Client: The target is a ketosteroid isomerase-like enzyme: MLKSRHFLFSIIAITGLTAGTCSGIARAQLPEPGVSSAAPNPLTDSTANPGKMLLFQLEARFAKDVEERGGAGFASWFAADGVALGNGKAPLIGKVAIAKSATWSPKDYQLTWTPTDGAMGPSGDMGYTWGHFEGRSRDANGNPVLTSGRYITTWRKEPDGSWKVVLDAGANDAPAVGDCCKLPGS

The starting nanobody is: QVQLQESGGGLVQPGSSLRLSCAASGFEFDNYDLHWVRQAPGKGPEWVSSIDNDGDSKNYATSVKGRFSISRDNPSKTLYLQMNSLRPEDSAVYYCAARLPIPFFFFQGGVHYRGQGTQVTVSS

The predicted pose of the binder on its target:
Amino acid sequence: MLKSRHFLFSIIAITGLTAGTCSGIARAQLPEPGVSSAAPNPLTDSTANPGKMLLFQLEARFAKDVEERGGAGFASWFAADGVALGNGKAPLIGKVAIAKSATWSPKDYQLTWTPTDGAMGPSGDMGYTWGHFEGRSRDANGNPVLTSGRYITTWRKEPDGSWKVVLDAGANDAPAVGDCCKLPGS
Amino acid sequence: QVQLQESGGGLVQPGSSLRLSCAASGFEFDNYDLHWVRQAPGKGPEWVSSIDNDGDSKNYATSVKGRFSISRDNPSKTLYLQMNSLRPEDSAVYYCAARLPIPFFFFQGGVHYRGQGTQVTVSS
Repeated sequence: MLKSRHFLFSIIAITGLTAGTCSGIARAQLPEPGVSSAAPNPLTDSTANPGKMLLFQLEARFAKDVEERGGAGFASWFAADGVALGNGKAPLIGKVAIAKSATWSPKDYQLTWTPTDGAMGPSGDMGYTWGHFEGRSRDANGNPVLTSGRYITTWRKEPDGSWKVVLDAGANDAPAVGDCCKLPGS
Repeated sequence: QVQLQESGGGLVQPGSSLRLSCAASGFEFDNYDLHWVRQAPGKGPEWVSSIDNDGDSKNYATSVKGRFSISRDNPSKTLYLQMNSLRPEDSAVYYCAARLPIPFFFFQGGVHYRGQGTQVTVSS
């Protein structure tokens, strides 16, 4: 498969003409006769699942920003009208509200996650991912604290071509243990 | 080392006012939601008030709303509770506490840091 960024491929020379353009060949039959390639080419997996691959690449970049910048990284991926939902809290509506709330330092809390699956909607400009998250921190005595659960992230392509989170939610694997009023270490 | 140190408690008569302070060190105070929790003898802990990381959102238990006022000063890393019109049932050890501001769907219950408490006793 040619990596061609020049549609004028054709221009070049070939031909003035030819064909190029159009590639007509159409389908360049590179292959092989052999058929057949109804089977995809080196990008077969991508073409079989292109929307999911894109969303998983977005997830990886999102997760890296959060690993490096904590809450600031998290909030930066939201659309202006994005929404974050959480257990026992009112919805955070809008990127500004999310940024005011998502203020953790990556030194204090390590949030990581792994997508399990996802899908792009038929319009190609919205999709979702879901998977497993882990949050790691330490209590006042320095003992490790681990929380985990499942999450869903909904993605939208913005008019400028960038992708943003428009809805984020999750569910813990187990209910939080303890009283909302209990003090740590008591 | 993380520390939260409460002060300003004491023995007062009903109807009096007290101002509690909580001095914080050893963590990024400005990034945390802060709480006052109290515990009376023979009772479980009771949430009193909370304030978000920049002071814009304040919440109160029904039993103290209208009488107590929470505030914070991020430059001095200090949390306050102004307690007016004190009643005998307000007698308790008052603790300040900090909760890691993990948004929404990753929420862990409870608080991450607490102080040692200051005693408030309201009696005639």

Consultant: However plausible they look, the structures and binding effects here are all computed predictions, not measurements.

Client: What does D56L/F106W do to the nanobody?

Consultant: It is predicted to be deleterious. Originally, binder Asp56 forms a salt bridge with target Lys100, and binder Phe106 rests against target Leu111 and Phe133. Leucine cannot keep that bridge, and tryptophan needs more room, but the mutant has no reliable pose to show which matters. The starting design remains the reference.

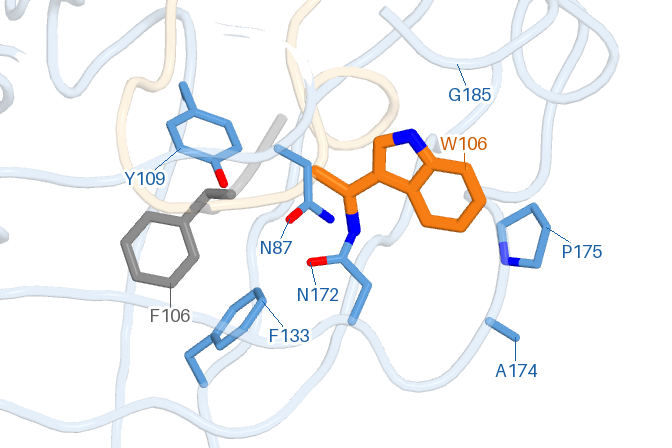
F106W, with the old side chain gray, the new one orange, and target residues including Tyr109, Phe133 and Asn172 blue. Here and below, any dashes link polar atoms that lie close in one sampled model; some don't hold up in repeat predictions, and the text doesn't count them.

Client: And D54G/G110D?

Consultant: That mutant is inferior by the score. It removes binder Asp54, another salt-bridge partner of target Lys100, and puts an acid where binder Gly110 grazed target Asp179. Lost attraction and added repulsion are both possible, though the complex is too uncertain to tell.

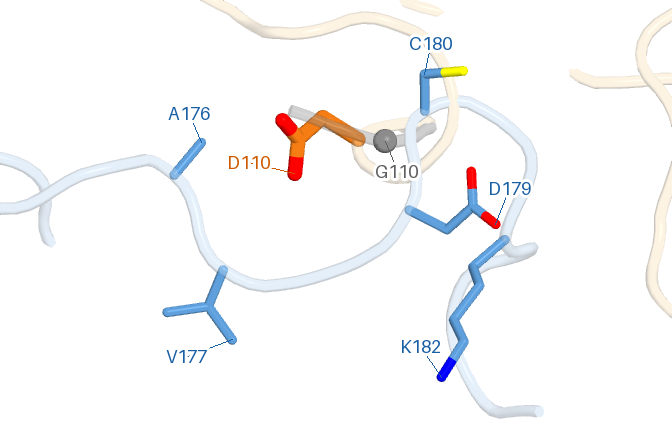
G110D laid onto the earlier pose, with target Val177, Asp179 and Cys180.

Client: What about P103A/F105W?

Consultant: It is predicted to be neutral, so neither edit is kept. Binder residue 103 trades target Ala102 and Trp104 for Leu92. Binder Trp105 retains much of the phenylalanine's packing and adds a hydrogen bond to target Asp168. Meanwhile, CDR2 loses its bonds to target Lys100, so gains and losses may cancel.

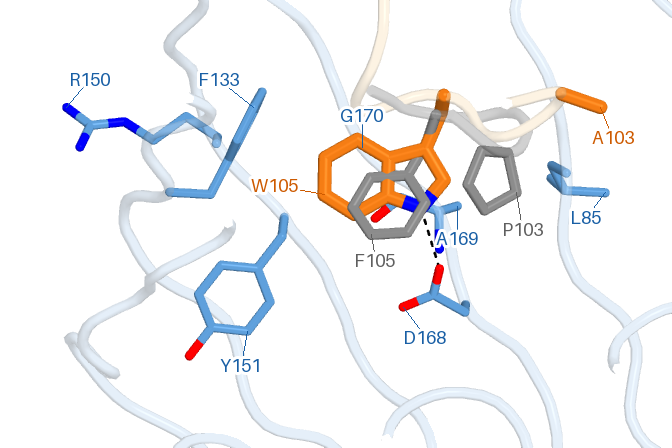
P103A/F105W, with target Leu85, Phe133, Tyr151 and Asp168.

Client: How does P103A/G110V fare?

Consultant: The modelled interaction gets stronger, and this becomes the reference. Binder Ala103 gives up proline's packing for a backbone hydrogen bond to target Ser101. Binder Val110 packs against target Asp139, whereas glycine hardly reached the target. A less constrained backbone or the added side chain could be responsible.

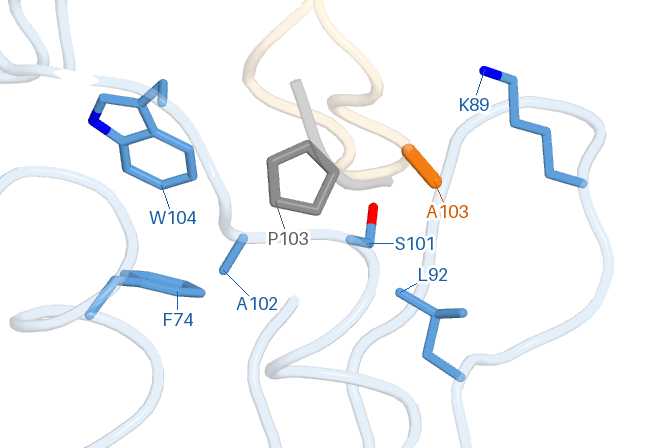
P103A, with target Ser101, Ala102 and Trp104.

Client: What happens with N31H, in CDR1?

Consultant: It is predicted to be beneficial and joins the reference. Binder His31 keeps asparagine's packing and backbone hydrogen bond with target Thr103, and adds a bond to that residue's backbone. Binder Asn53 also regains its bond to target Lys100. Histidine may seat this edge of the interface better.

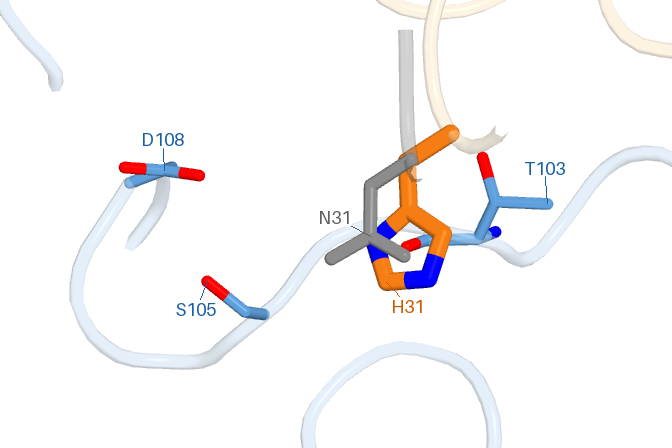
N31H, with target Thr103, Ser105 and Asp108.

Client: And P101R/V111I?

Consultant: The modelled interaction gets weaker. Binder Arg101 still touches target Ser101, as proline did. Binder Ile111 keeps valine's backbone pairing with target Ala140 but loses its packing against Leu183. The binder also shifts, losing contacts with target Lys89 and Leu92, and either edit could be the cause.

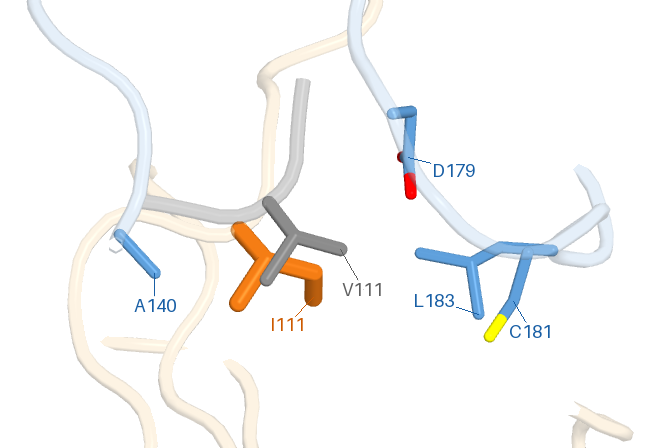
V111I, with target Ala140, Cys181 and Leu183.

Client: What does F105L/F106T do?

Consultant: It is predicted to be strongly deleterious. In the reference, binder Phe105 lies against target Phe133, Tyr151 and the strand from Asp168 to Gly170, while binder Phe106 sits among target Phe74, Trp104, Tyr109 and Leu111. Both smaller replacements only skim the surface, and the pose moves. Giving up both CDR3 rings together probably sacrifices too much packing.

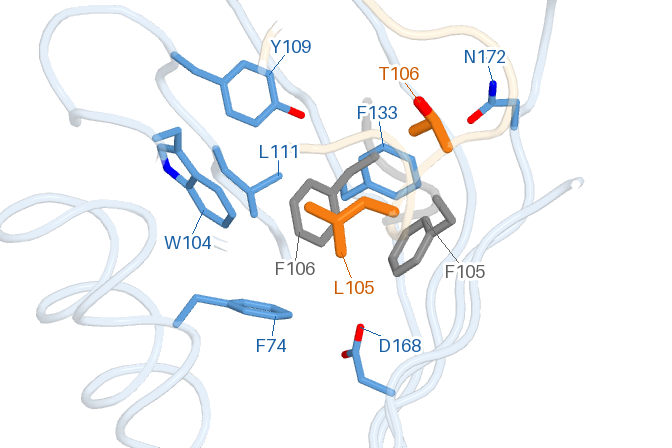
F105L/F106T, with target Phe74, Trp104, Tyr109 and Phe133.

Client: How about D52Y, in CDR2?

Consultant: It is far inferior by the score. Binder Asp52 only brushes target Lys100, and the mutant cannot be placed with confidence, so the contacts do not explain the drop. Perhaps a small acid suits the lysine's surroundings better than a bulky ring.

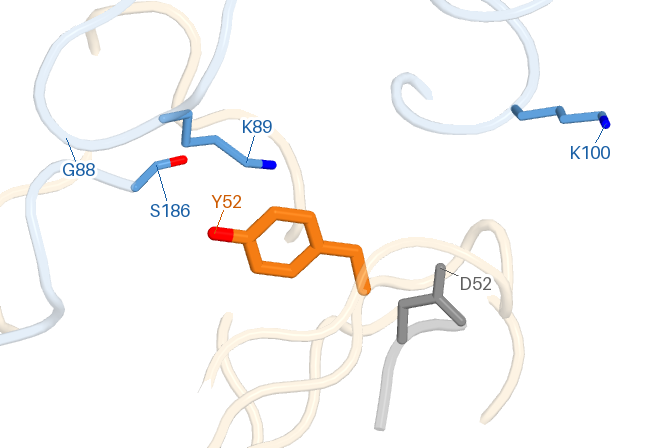
D52Y, with target Gly88, Lys89 and Lys100.

Client: And F105Y?

Consultant: This edit is predicted to be neutral, and the reference stands. Binder Tyr105 keeps the backbone hydrogen bonds to target Asn87 and Asn172 and most of the ring packing, except against Asp168. The site seems to tolerate a hydroxyl without rewarding it.

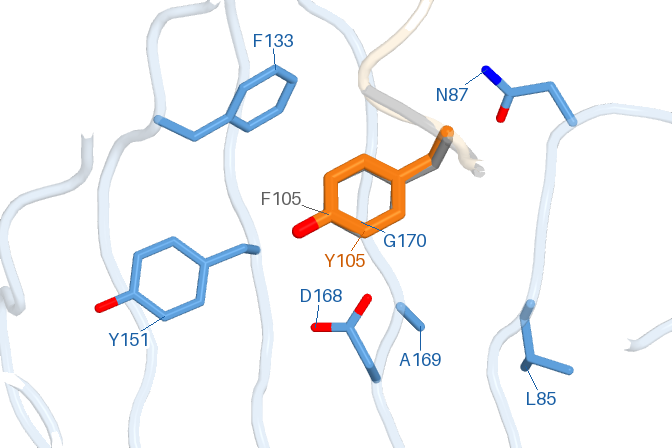
F105Y, with target Phe133, Tyr151 and Asp168.

Client: What comes of R99V/A103Y?

Consultant: The modelled interaction gets much weaker. Binder Val99 still meets target Leu183 but lacks arginine's hydrogen bond to the backbone of Pro184. Binder Tyr103 loses alanine's contact with target Leu92 and makes only glancing ones in a shifted pose. The ring may fit poorly, though the lost arginine could matter as much.

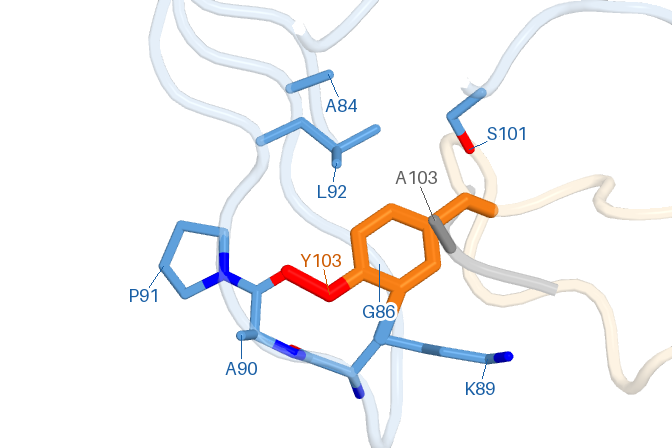
A103Y, with target Gly86, Lys89, Leu92 and Ser101.

Client: And Q108Y?

Consultant: It is predicted to be strongly deleterious. Binder Gln108 lies against target Thr147 and Ala176 and hydrogen-bonds to Asn172, whereas tyrosine keeps only the Thr147 contact. Binder Tyr113 also loses its bond to target Asp108. A slender, flexible amide appears to suit this polar spot better than a ring.

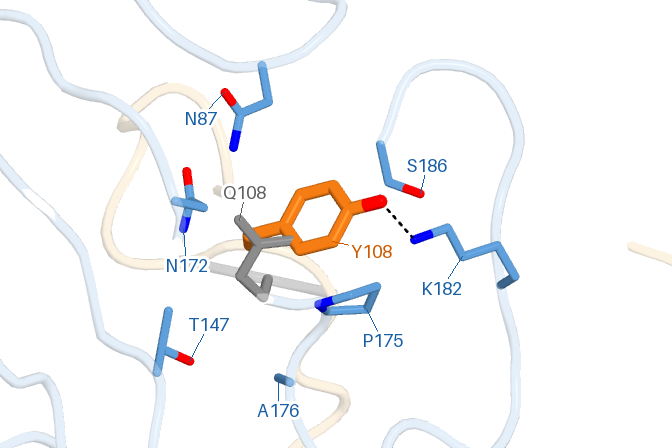
Q108Y, with target Thr147, Asn172 and Ala176.

Client: How does F106R compare?

Consultant: By the score, it is far inferior. Binder Arg106 gains a salt bridge with target Asp168 and a hydrogen bond to Thr153, but gives up phenylalanine's contacts with target Phe74 and Trp104, and the pose changes. The new bonds may not repay the cost of burying a long, positively charged side chain among hydrophobic residues.

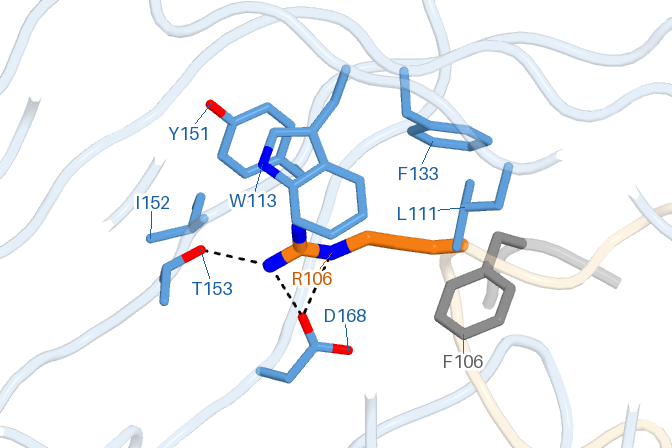
F106R, with target Leu111, Phe133, Thr153 and Asp168.

Client: What about F105H/V111R?

Consultant: The modelled interaction gets far weaker. Binder His105 keeps much of the ring packing and hydrogen-bonds to target Asp168. Binder Arg111 forms a salt bridge with target Asp108, but loses valine's backbone pairing with target Ala140 and contact with Leu183 as the binder moves. Either that loss or the more polar ring could be costly.

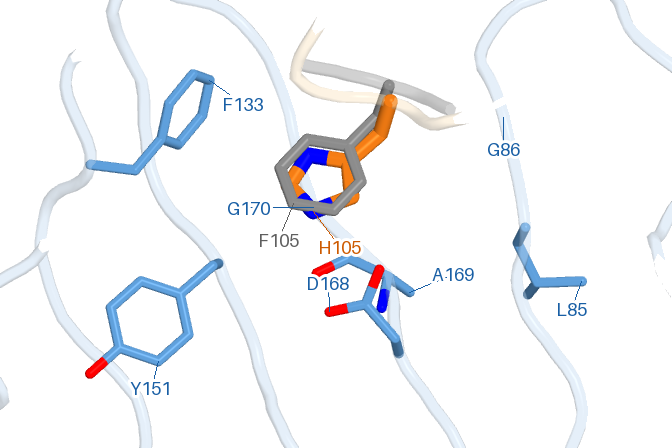
F105H, with target Phe133, Tyr151, Asp168 and Ala169.

Client: And F106D/F107S?

Consultant: This mutant is superior by the score and becomes the reference. Both phenylalanines previously lay against target Trp104 and Tyr109. In a shifted pose, binder Asp106 hydrogen-bonds to target Tyr109, Thr147 and Asn172, and binder Ser107 also bonds to that asparagine. Binder Pro101, Ile102 and Ala103 now cover the two target rings. The loop seems to gain polar bonds while other residues take over the packing, but neither edit can be credited alone.

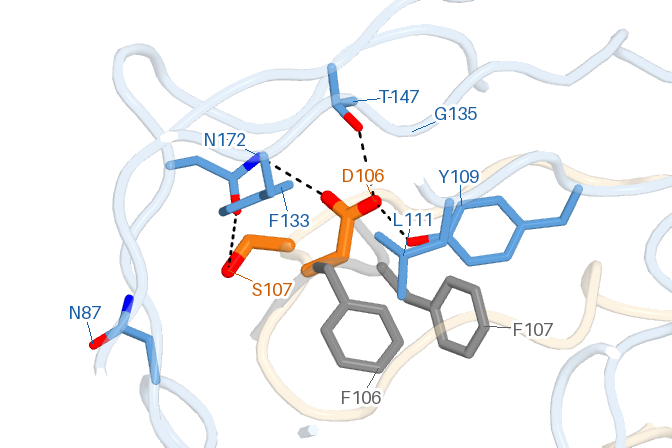
F106D/F107S, with target Tyr109, Phe133, Thr147 and Asn172.

Client: What does N53D/G109R do?

Consultant: It is predicted to be deleterious. Binder Arg109 packs against target Ala176 and pairs backbones with Val177, which glycine scarcely touched. However, binder Asp53 loses asparagine's hydrogen bond to the backbone of target Lys100, possibly because aspartate cannot donate one. Binder Asp52 also loses its salt bridge to that lysine. These losses may outweigh the gain.

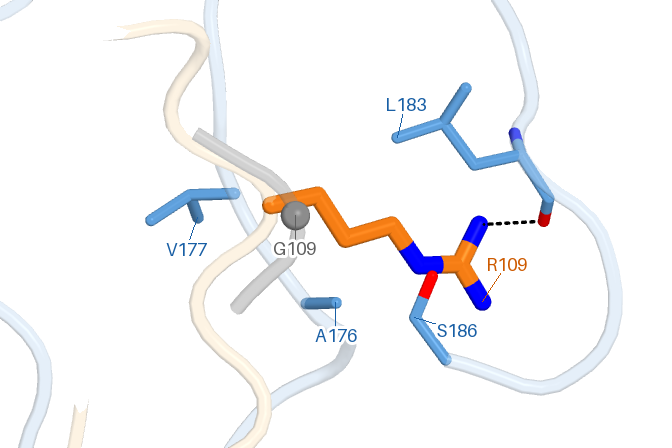
G109R, with target Ala176, Val177 and Leu183.

Client: And A103W/S107D?

Consultant: The modelled interaction gets weaker, so the reference is unchanged. Binder Ala103 touched target Trp104 and Tyr109, while tryptophan reaches a wider patch that includes target Phe74, Leu92 and Ile98. But the pose shifts, and binder Asp107 loses serine's bonds to target Asn172. The extra packing apparently fails to compensate.

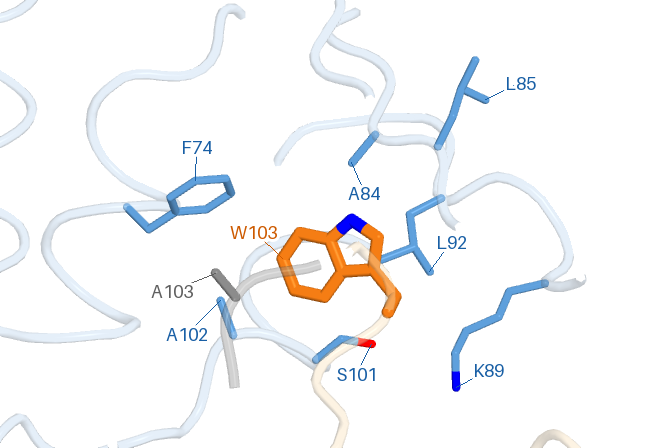
A103W, with the old binder laid onto the new pose beside target Phe74, Lys89 and Leu92.

Client: Which design is best overall?

Consultant: The one carrying N31H/P103A/F106D/F107S/G110V. It is far superior to the start by the score, and its interface is predicted with confidence: QVQLQESGGGLVQPGSSLRLSCAASGFEFDHYDLHWVRQAPGKGPEWVSSIDNDGDSKNYATSVKGRFSISRDNPSKTLYLQMNSLRPEDSAVYYCAARLPIAFFDSQGVVHYRGQGTQVTVSS

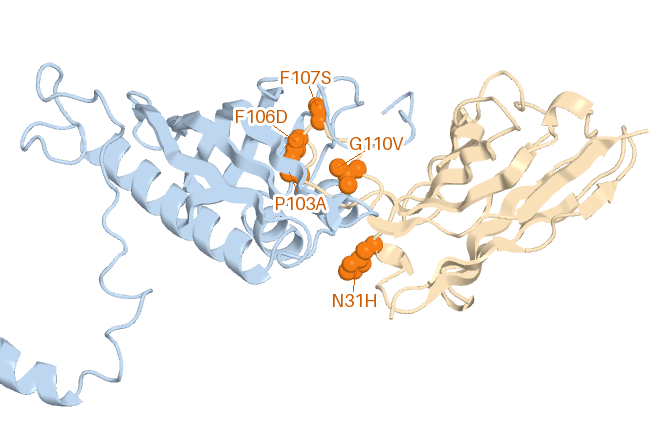
The whole final complex, with the target pale blue, the binder pale orange and side chains that differ from the start as orange spheres.

Client: So what does this target want from a binder?

Consultant: The predictions favor a CDR3 that combines aromatic packing with compact polar groups. Binder Phe104 covers the target around Ala84 and Leu92, and binder Phe105 sits against target Phe74, Phe133 and the strand at Asp168. Tyrosine also looks tolerable at 105. Next come binder Asp106 and Ser107, favored as a pair and bonding around target Asn172, and binder Gln108 against target Thr147. Small hydrophobic residues suit binder positions 103, 110 and 111, the last pairing backbones with target Ala140.

Outside CDR3, the models favor binder His31 against target Thr103, and binder Asp52, Asn53, Asp54 and Asp56 around target Lys100. They disfavor tyrosine at binder 52 or 108 and arginine at 106. Paired edits also suggest, less firmly, avoiding bulky rings at 103, shrinking both 105 and 106, or removing the CDR2 acids. A new salt bridge or broader packing need not improve predicted binding when existing contacts are lost along the way.